The binder covers a surface made of an exposed loop, a neighbouring helix and the C-terminal tail of a phage protein from Prevotellaceae. Aromatic and aliphatic side chains line this surface, with acidic residues around its edges. The binder is an antibody Fv, numbered sequentially along each chain.

Target sequence: MKKIPTAITEAFAYEVERYGNHITYLGNRAGVDYYHFLYPEPMEIGFPEVYGYKNGSVVITTHEEAFELFALFIKD

Starting design: VH: EVQLEESGGGLVTPGGSLRLSCAASGYTSSNYLMSWVRQTPEKRLEWVAFIILPVNVLSYPDTVKGRFTISRDDAKNTLYLQMSSLQSEDTAMYYCTRDNLIGSGYWGRGTTLTVSS VL: QAVVTQESALTTSPGETVTLTCRSSTGAITTDNLVNWVQEKPDHLFTGLIGAINNRFAGVPVRFSGSLIGGKAALTITGAQTEDEAIYFCALFYNGHWVFGGGTKLTVL

The predicted pose of the binder on its target:
């Protein structure tokens, strides 16, 4: 796995500080690299965030986009 | 084809505890959203818990938070709902569901919980 | 707590197009509400129809479609059939919580 962009690590700064770096590359779609966070224990939070990275910038996803990306890239 | 089979329902007095199980068969895929949903005697559907895998995120409505715990045993491909401090309002048919919100919407046949003194 | 409202009952005839609606007390429904539609047939047989507004689950007849119309979610049955007589529930996602509507009883005469 390539080095995680600093902007992505900063987008997950809260999670990284609390749980360590569990940022995981999800995949590339339409020129955007997507990342999510694999919590080390079950977490009661709102919705798992997915951030994209393109041209040095963070791309915010909707809940629908996040689930589409999960369905596309997470396999058994 | 995925099949979901709930078990563990029964009659419990108020304040009691019970664990529901949901065995999945057909295929071993459980990498998406799995949920417990209940239908009350008034025929209302109420969401009770979900877990999203592998990201390991779960959620409960305030009505069951602190009393119910959803969990999964990957080796057995089984979803659990541990319930405690049961009250009469928890009386319902409990369904296990598997759904990735974009694809499959499987429901089991349900297991009945009755909380009565 | 958000309240999700559906028609309590609708009647249609075989071959007709019927639309069931789902309304949120918090305002217009968006794609982030991840609207789901579920069908209940006799003896507690539940089948998921639609997820994420308009995504038909595998095995669901093409006559069922989902959409957003006028701030509401809609389930449209194009060319209703007698076996479509059932209770239809919608569910809306609110930042980690699901809320079901009260269900619409569809009668096909």
């Amino acid at each position: 796995m390539k080095k995680i962009p600093t902007a992505i690590t900063e987008a997950f700064a809260y999670e990284v500080e609390r749980y360590g770096n569990h940022i995981t590359y999800l995949g590339n779609r339409a020129g955007v690299d997507y990342y999510h966070f694999l919590y080390p224990e079950p977490m009661e939070i709102g919705f798992p965030e997915v951030y994209g990275y393109k041209n040095g910038s963070v791309v915010i996803t909707t809940h629908e986009e996040a689930f589409e990306l999960f369905a596309l890239f997470i396999k058994d | 084809e995925v099949q979901l089979e709930e078990s563990g329902g029964g009659l419990v007095t108020p304040g009691g505890s019970l664990r529901l199980s949901c065995a999945a068969s057909g295929y071993t895929s459980s990498n998406y959203l799995m949920s417990w949903v209940r239908q009350t005697p008034e025929k209302r559907l109420e969401w009770v818990a979900f877990i999203i895998l592998p990201v390991n995120v779960l959620s409960y409505p305030d009505t069951v938070k602190g009393r119910f715990t959803i969990s999964r045993d990957d080796a057995k491909n089984t979803l659990y709902l541990q319930m405690s401090s049961l009250q009469s309002e928890d009386t319902a048919m409990y369904y296990c569901t598997r759904d990735n919100l974009i694809g499959s919407g499987y429901w089991g046949r349900g297991t009945t919980l009755t909380v009565s003194s | 707590q958000a309240v999700v409202t559906q028609e309590s009952a609708l009647t249609t005839s075989p071959g007709e197009t019927v639309t069931l609606t789902c309304r949120s007390s918090t305002g217009a429904i968006t794609t982030d509400n991840l609207v789901n539609w579920v069908q209940e047939k006799p003896d507690h047989l539940f089948t998921g129809l639609i997820g994420a507004i308009n995504n038909r689950f595998a095995g669901v007849p093409v006559r069922f479609s989902g959409s957003l119309i006028g701030g509401k979610a809609a389930l449209t049955i194009t060319g209703a059939q007698t076996e479509d007589e059932a209770i239809y529930f919608c569910a809306l996602f609110y930042n980690g919580h699901w809320v079901f509507g009260g269900g619409t009883k569809l009668t096909v005469l």

All structures and effects on binding described here are computed, not measured. Each trial mutates the current lead and is compared with it.

## Trial 1: VH I52->W

VH I52, in CDR-H2, rests against target P48 and F67. With tryptophan here, computed binding goes up, and the variant becomes the current lead. W52 keeps both partners and adds target F47 and F70, although VH V55 loses some contacts. The broad indole ring probably fills this aromatic patch more completely than isoleucine.

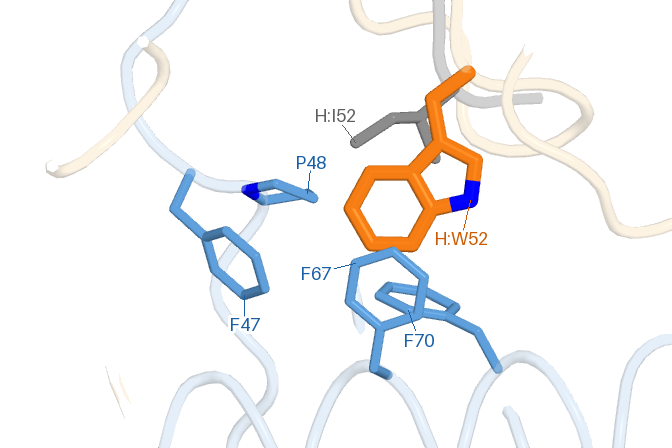
VH I52->W beside target F47, P48, F67 and F70, with the old side chain gray, the new one orange and target residues blue. These views use one predicted model apiece and draw its polar contacts as dashes; the description keeps to bonds found in a majority of the models.

## Trial 2: VH S29->M

VH S29, in CDR-H1, only grazes target D76. The methionine variant is predicted to bind more weakly and is dropped. M29 finds no lasting partner, and hydrogen bonds from VH S30 to target D76 and VH N31 to target F70 disappear, though N31 gains one to D76. A long side chain may unsettle this loop.

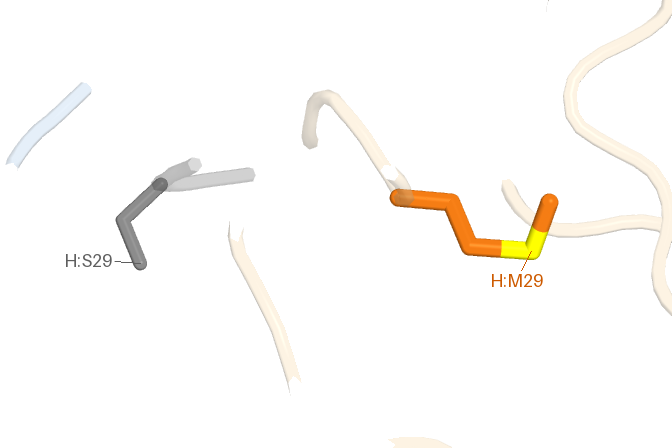
VH S29->M, with the old binder overlaid on the new pose and no target residue near enough to draw.

## Trial 3: VH I51->V + VH V55->L + VH N100->M + VL N95->Y

VH I51 contacts target P42, and VH V55 contacts P48 and F70. VH N100 brushes target F67, while VL N95 brushes G46, F47 and H63. The modelled interface deteriorates, so the set is discarded. L55 keeps the same partners and Y95 meets target H63, but V51 and M100 make no consistent contact. Shortening VH 51 may contribute, though no mutation is isolated.

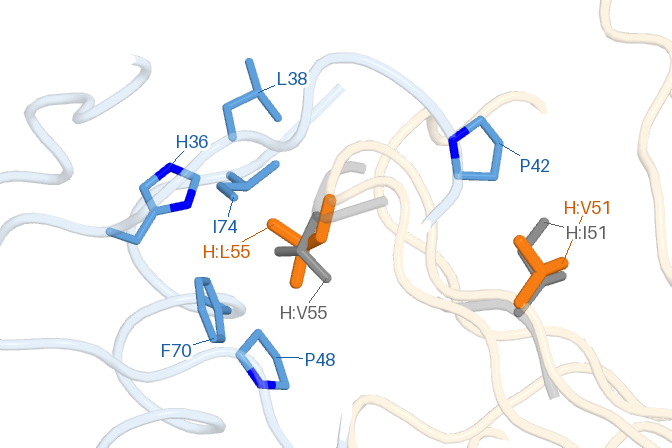
VH V55->L and VH I51->V near target H36, L38, P42, P48, F70 and I74.

## Trial 4: VH W52->P + VL T31->D

VH W52 lies against target F47, P48, F67 and F70, while VL T31 sits at the edge of target E64. Computed binding goes down sharply, and the lead is unchanged. The complex cannot be modelled reliably. Proline removes the large ring and constrains the backbone, while aspartate brings a negative charge near a glutamate, so either could be responsible.

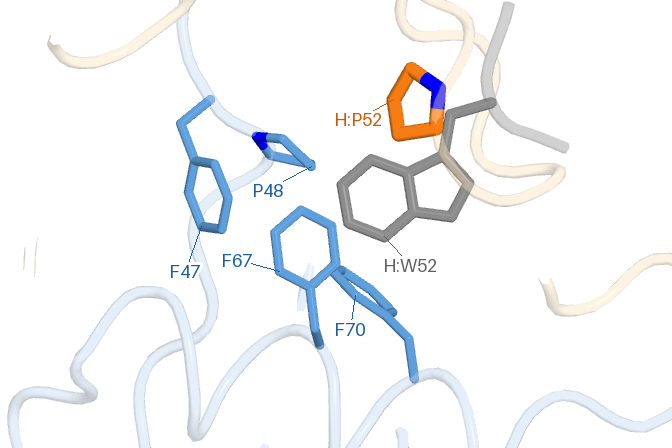
VH W52->P with target F47, P48, F67 and F70.

## Trial 5: VH T28->P

VH T28, in CDR-H1, makes marginal contact with target D76. Proline leaves predicted affinity about the same and is not adopted. P28 is equally peripheral, which suggests that this side chain contributes little, although some VL contacts with target H63 lapse.

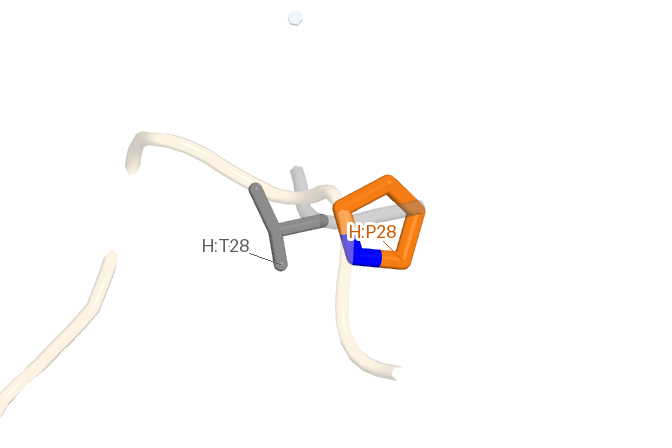
VH T28->P, with no target residue close enough to show.

## Trial 6: VH Y27->F + VH S29->K + VL D32->T + VL G96->A

VL D32 lies against target H63 and hydrogen-bonds to it. VH S29 and VL G96 skim target D76 and G46 respectively, and VH Y27 has no regular partner. Together the mutations are expected to reduce affinity, and none is kept. T32 gives up H63 and only brushes target E64, while the other new residues make no stable contact. The lost hydrogen bonds are a plausible cause, as is another long side chain at VH 29.

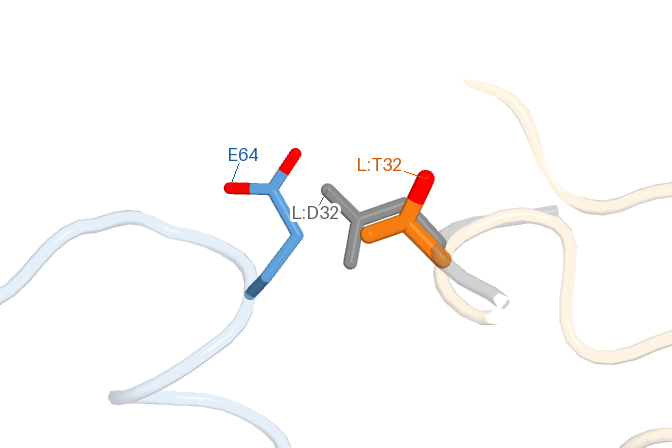
VL D32->T near target E64, with the old binder overlaid on the new pose.

## Trial 7: VH V57->T + VL N95->R

VH V57 sits against target I45 and P48, and VL N95 lightly touches G46, F47 and H63. This pair is predicted to bind more weakly and is set aside. T57 keeps I45 but exchanges P48 for Y39, and R95 finds no partner. A hydroxyl may suit this nonpolar spot poorly, but its effect cannot be separated from the arginine's.

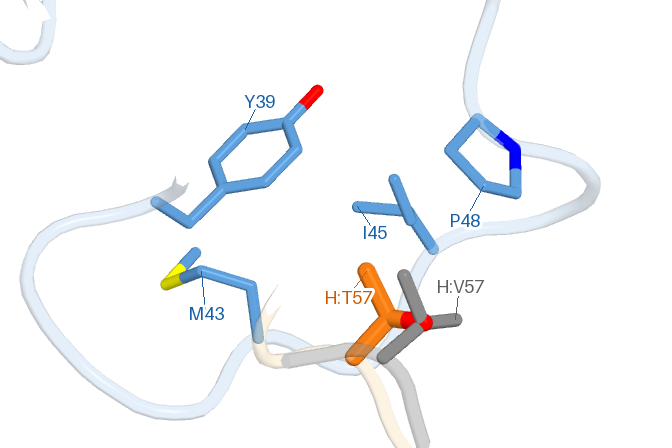
VH V57->T among target Y39, M43, I45 and P48.

## Trial 8: VL H97->K

VL H97, in CDR-L3, has no persistent contact with the target. Computed binding is essentially unchanged with lysine, so the lead stands. K97 likewise stays out of the interface, where its charge presumably has little to act on.

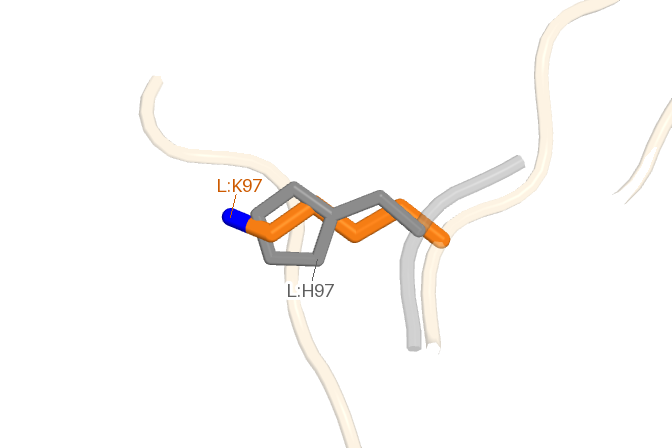
VL H97->K, with no target residue within drawing range.

## Trial 9: VH L58->D + VH L101->F

VH L58 runs along target P42, M43 and E44, with a backbone hydrogen bond to M43. VH L101, in CDR-H3, contacts target F67. The modelled interface deteriorates severely, and both mutations are rejected. No dependable binding geometry emerges. Aspartate would replace a nonpolar contact with a charge beside E44, though crowding by phenylalanine could also matter.

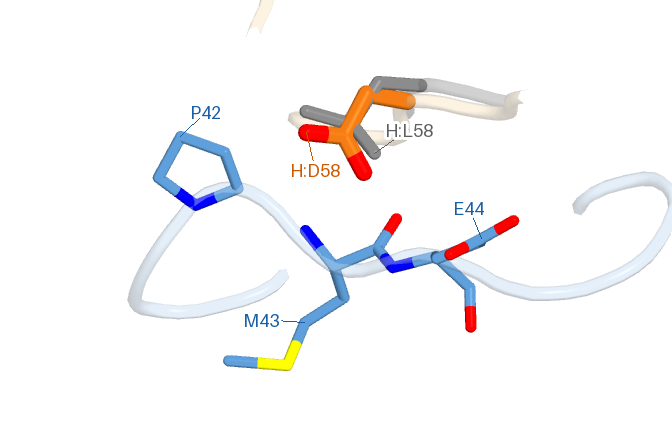
VH L58->D beside target P42, M43 and E44.

## Trial 10: VH L101->N + VL F93->M

VH L101 leans on target F67, and VL F93, in CDR-L3, on F47 and H63. The pair is expected to enhance affinity and gives the new current lead. M93 retains both partners, whereas N101 only skims target F67 and A71. VL T31 now meets target E64, and VL N95 hydrogen-bonds to the F47 backbone. Other contacts are lost, however, so the gain has no clear explanation.

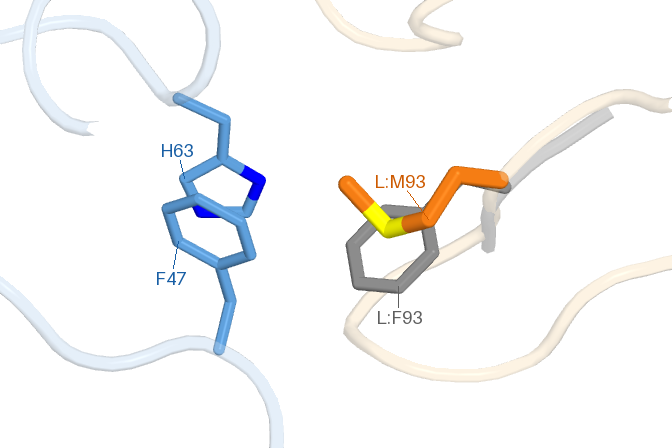
VL F93->M next to target F47 and H63.

## Trial 11: VH L33->I + VH L53->M + VH N101->L + VL M93->F

VH L33 contacts target F67, and VH L53 grazes P42. The other mutations reverse trial 10, replacing VH N101 near target F67 and A71 and VL M93 against F47 and H63. Computed binding goes up, and this design becomes the current lead.

I33 and M53 keep their predecessors' partners, L101 engages target F67 and A71, and F93 contacts F47. VH N31 gains hydrogen bonds to the target backbone at F70 and I74. Since the design differs from the trial 1 lead only by I33 and M53, one or both probably improve the fit, perhaps by repositioning the VH loops.

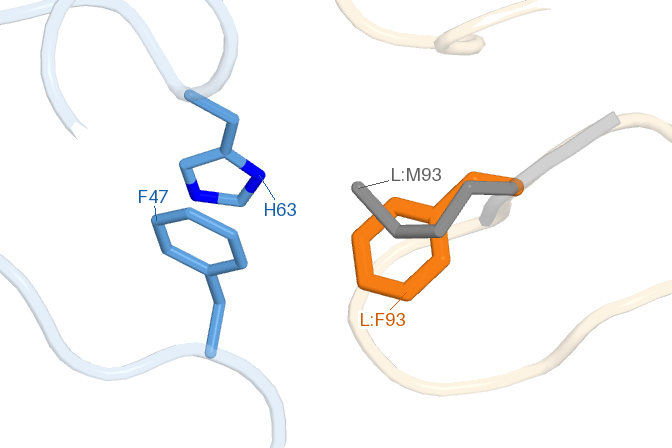
VL M93->F next to target F47 and H63.

## Trial 12: VH S29->D

VH S29 still lies at the fringe of target D76. Aspartate makes no appreciable difference to predicted affinity and is not carried forward. D29 puts a like charge near D76, but a short side chain at this edge appears tolerable even so.

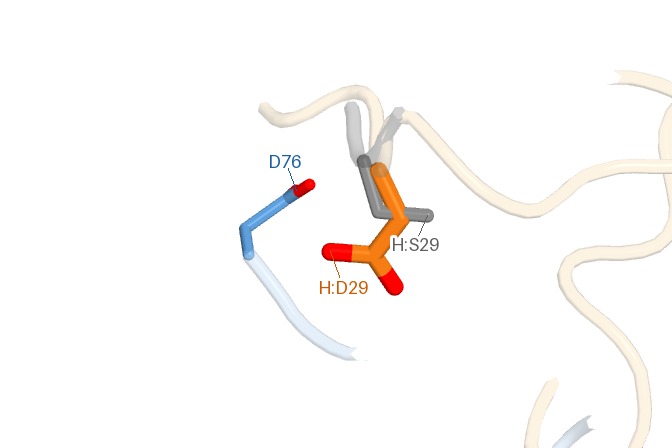
VH S29->D near target D76.

## Trial 13: VH L58->Y

VH L58 contacts target P42, M43 and E44 and pairs with the M43 backbone. With tyrosine, the design is predicted to bind much more weakly, so leucine stays. Y58 preserves those interactions, but VH I51 loses target P42, and VH N56 loses its contact and hydrogen bond with Y39. The site seems to need leucine's particular shape, and the larger ring may displace its neighbours.

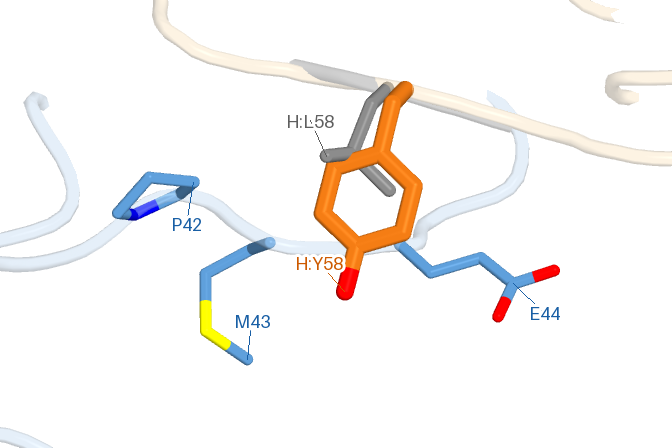
VH L58->Y against target P42, M43 and E44.

## Trial 14: VH N56->Y + VH D99->G

VH N56 nestles against target Y39, E41 and P42 and hydrogen-bonds to the backbone of Y39 and M43. VH D99 has only slight contact with target F67. A large fall in computed binding follows, and the pair is dropped. The binder has no reliably modelled placement. Tyrosine probably cannot reproduce the compact amide's hydrogen bonding, and glycine may also loosen CDR-H3.

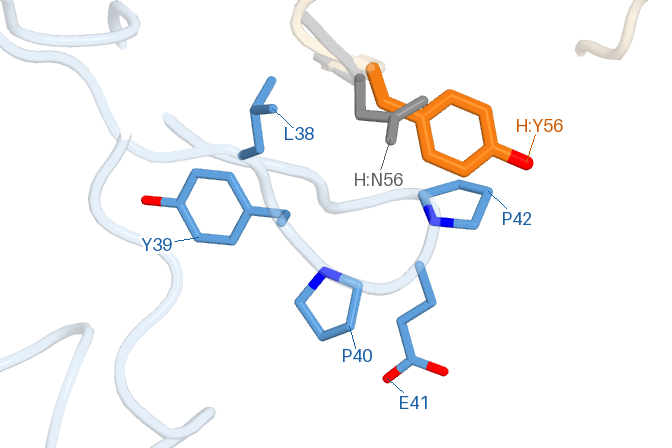
VH N56->Y by target L38, Y39, P40, E41 and P42.

## Trial 15: VH P54->M + VL F93->Y

VH P54 touches target I74, and VL F93 touches F47. These mutations are expected to reduce affinity greatly and are not retained. Both contacts survive, and Y93 adds a hydrogen bond to the target G46 backbone, so the contacts do not explain the decline. Losing proline's rigidity in CDR-H2 is one possibility.

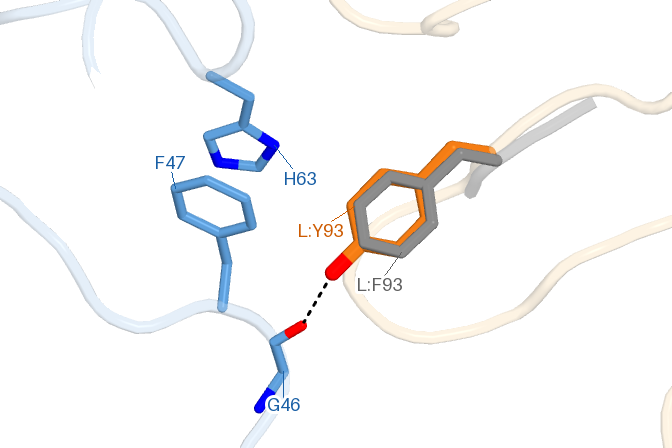
VL F93->Y with target G46, F47 and H63.

## Trial 16: VH S29->R + VH L58->M

VH S29 borders target D76, while VH L58 lies along P42, M43 and E44. Computed binding drops steeply, leaving the lead in place. The modelled arrangement is too uncertain to assign contacts. Both mutations are suspect, given the earlier results for methionine at VH 29 and tyrosine at VH 58.

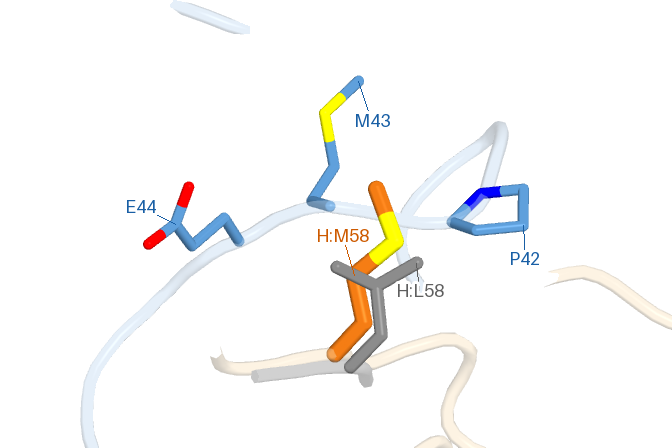
VH L58->M alongside target P42, M43 and E44.

## The final design and the target's preferences

The best design comes from trial 11 and carries VH L33->I + VH I52->W + VH L53->M. It is predicted to bind much more tightly than the start, with a confidently modelled interface.

Final design: VH: EVQLEESGGGLVTPGGSLRLSCAASGYTSSNYIMSWVRQTPEKRLEWVAFIWMPVNVLSYPDTVKGRFTISRDDAKNTLYLQMSSLQSEDTAMYYCTRDNLIGSGYWGRGTTLTVSS VL: QAVVTQESALTTSPGETVTLTCRSSTGAITTDNLVNWVQEKPDHLFTGLIGAINNRFAGVPVRFSGSLIGGKAALTITGAQTEDEAIYFCALFYNGHWVFGGGTKLTVL

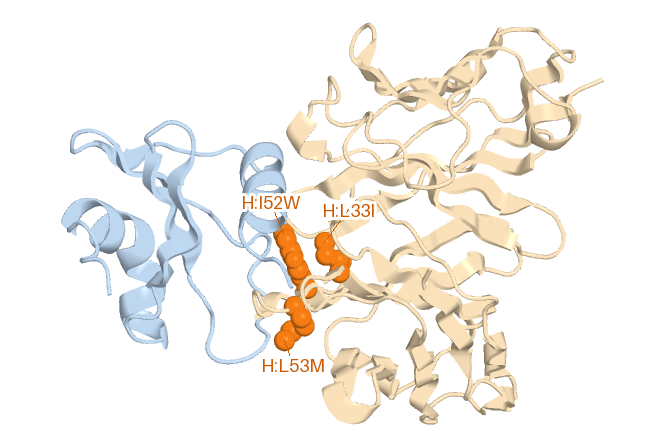
The final complex, with the target pale blue, the binder pale orange and side chains that differ from the start as orange spheres.

The predictions favor a large aromatic side chain at VH 52 against target F47, P48, F67 and F70, the only gain traced to a single mutation. Around it, the best model places aliphatic VH I33 and L101 on target F67, VH V55 on F70, VH P54 on I74 and VL F93 on F47. Along the target loop, the predictions favor retaining VH I51, the amide of VH N56, nonpolar VH V57 and especially VH L58. Only position 58 among these is tested alone.

Polar contacts secure the modelled rim. VH S30 hydrogen-bonds to target D76, VH N31 to the F70 and I74 backbone, VL T31 to E64 and VL D32 to H63, while VH K65 forms a salt bridge with E44.

The predictions argue against long side chains at VH 29 and against replacing VH L58. Less certainly, because the mutations come in pairs, they discourage replacing VH W52, P54 or N56. Nothing is gained from the changes tried at peripheral VH 28 and VL 97, and an added hydrogen bond does not by itself ensure better computed binding.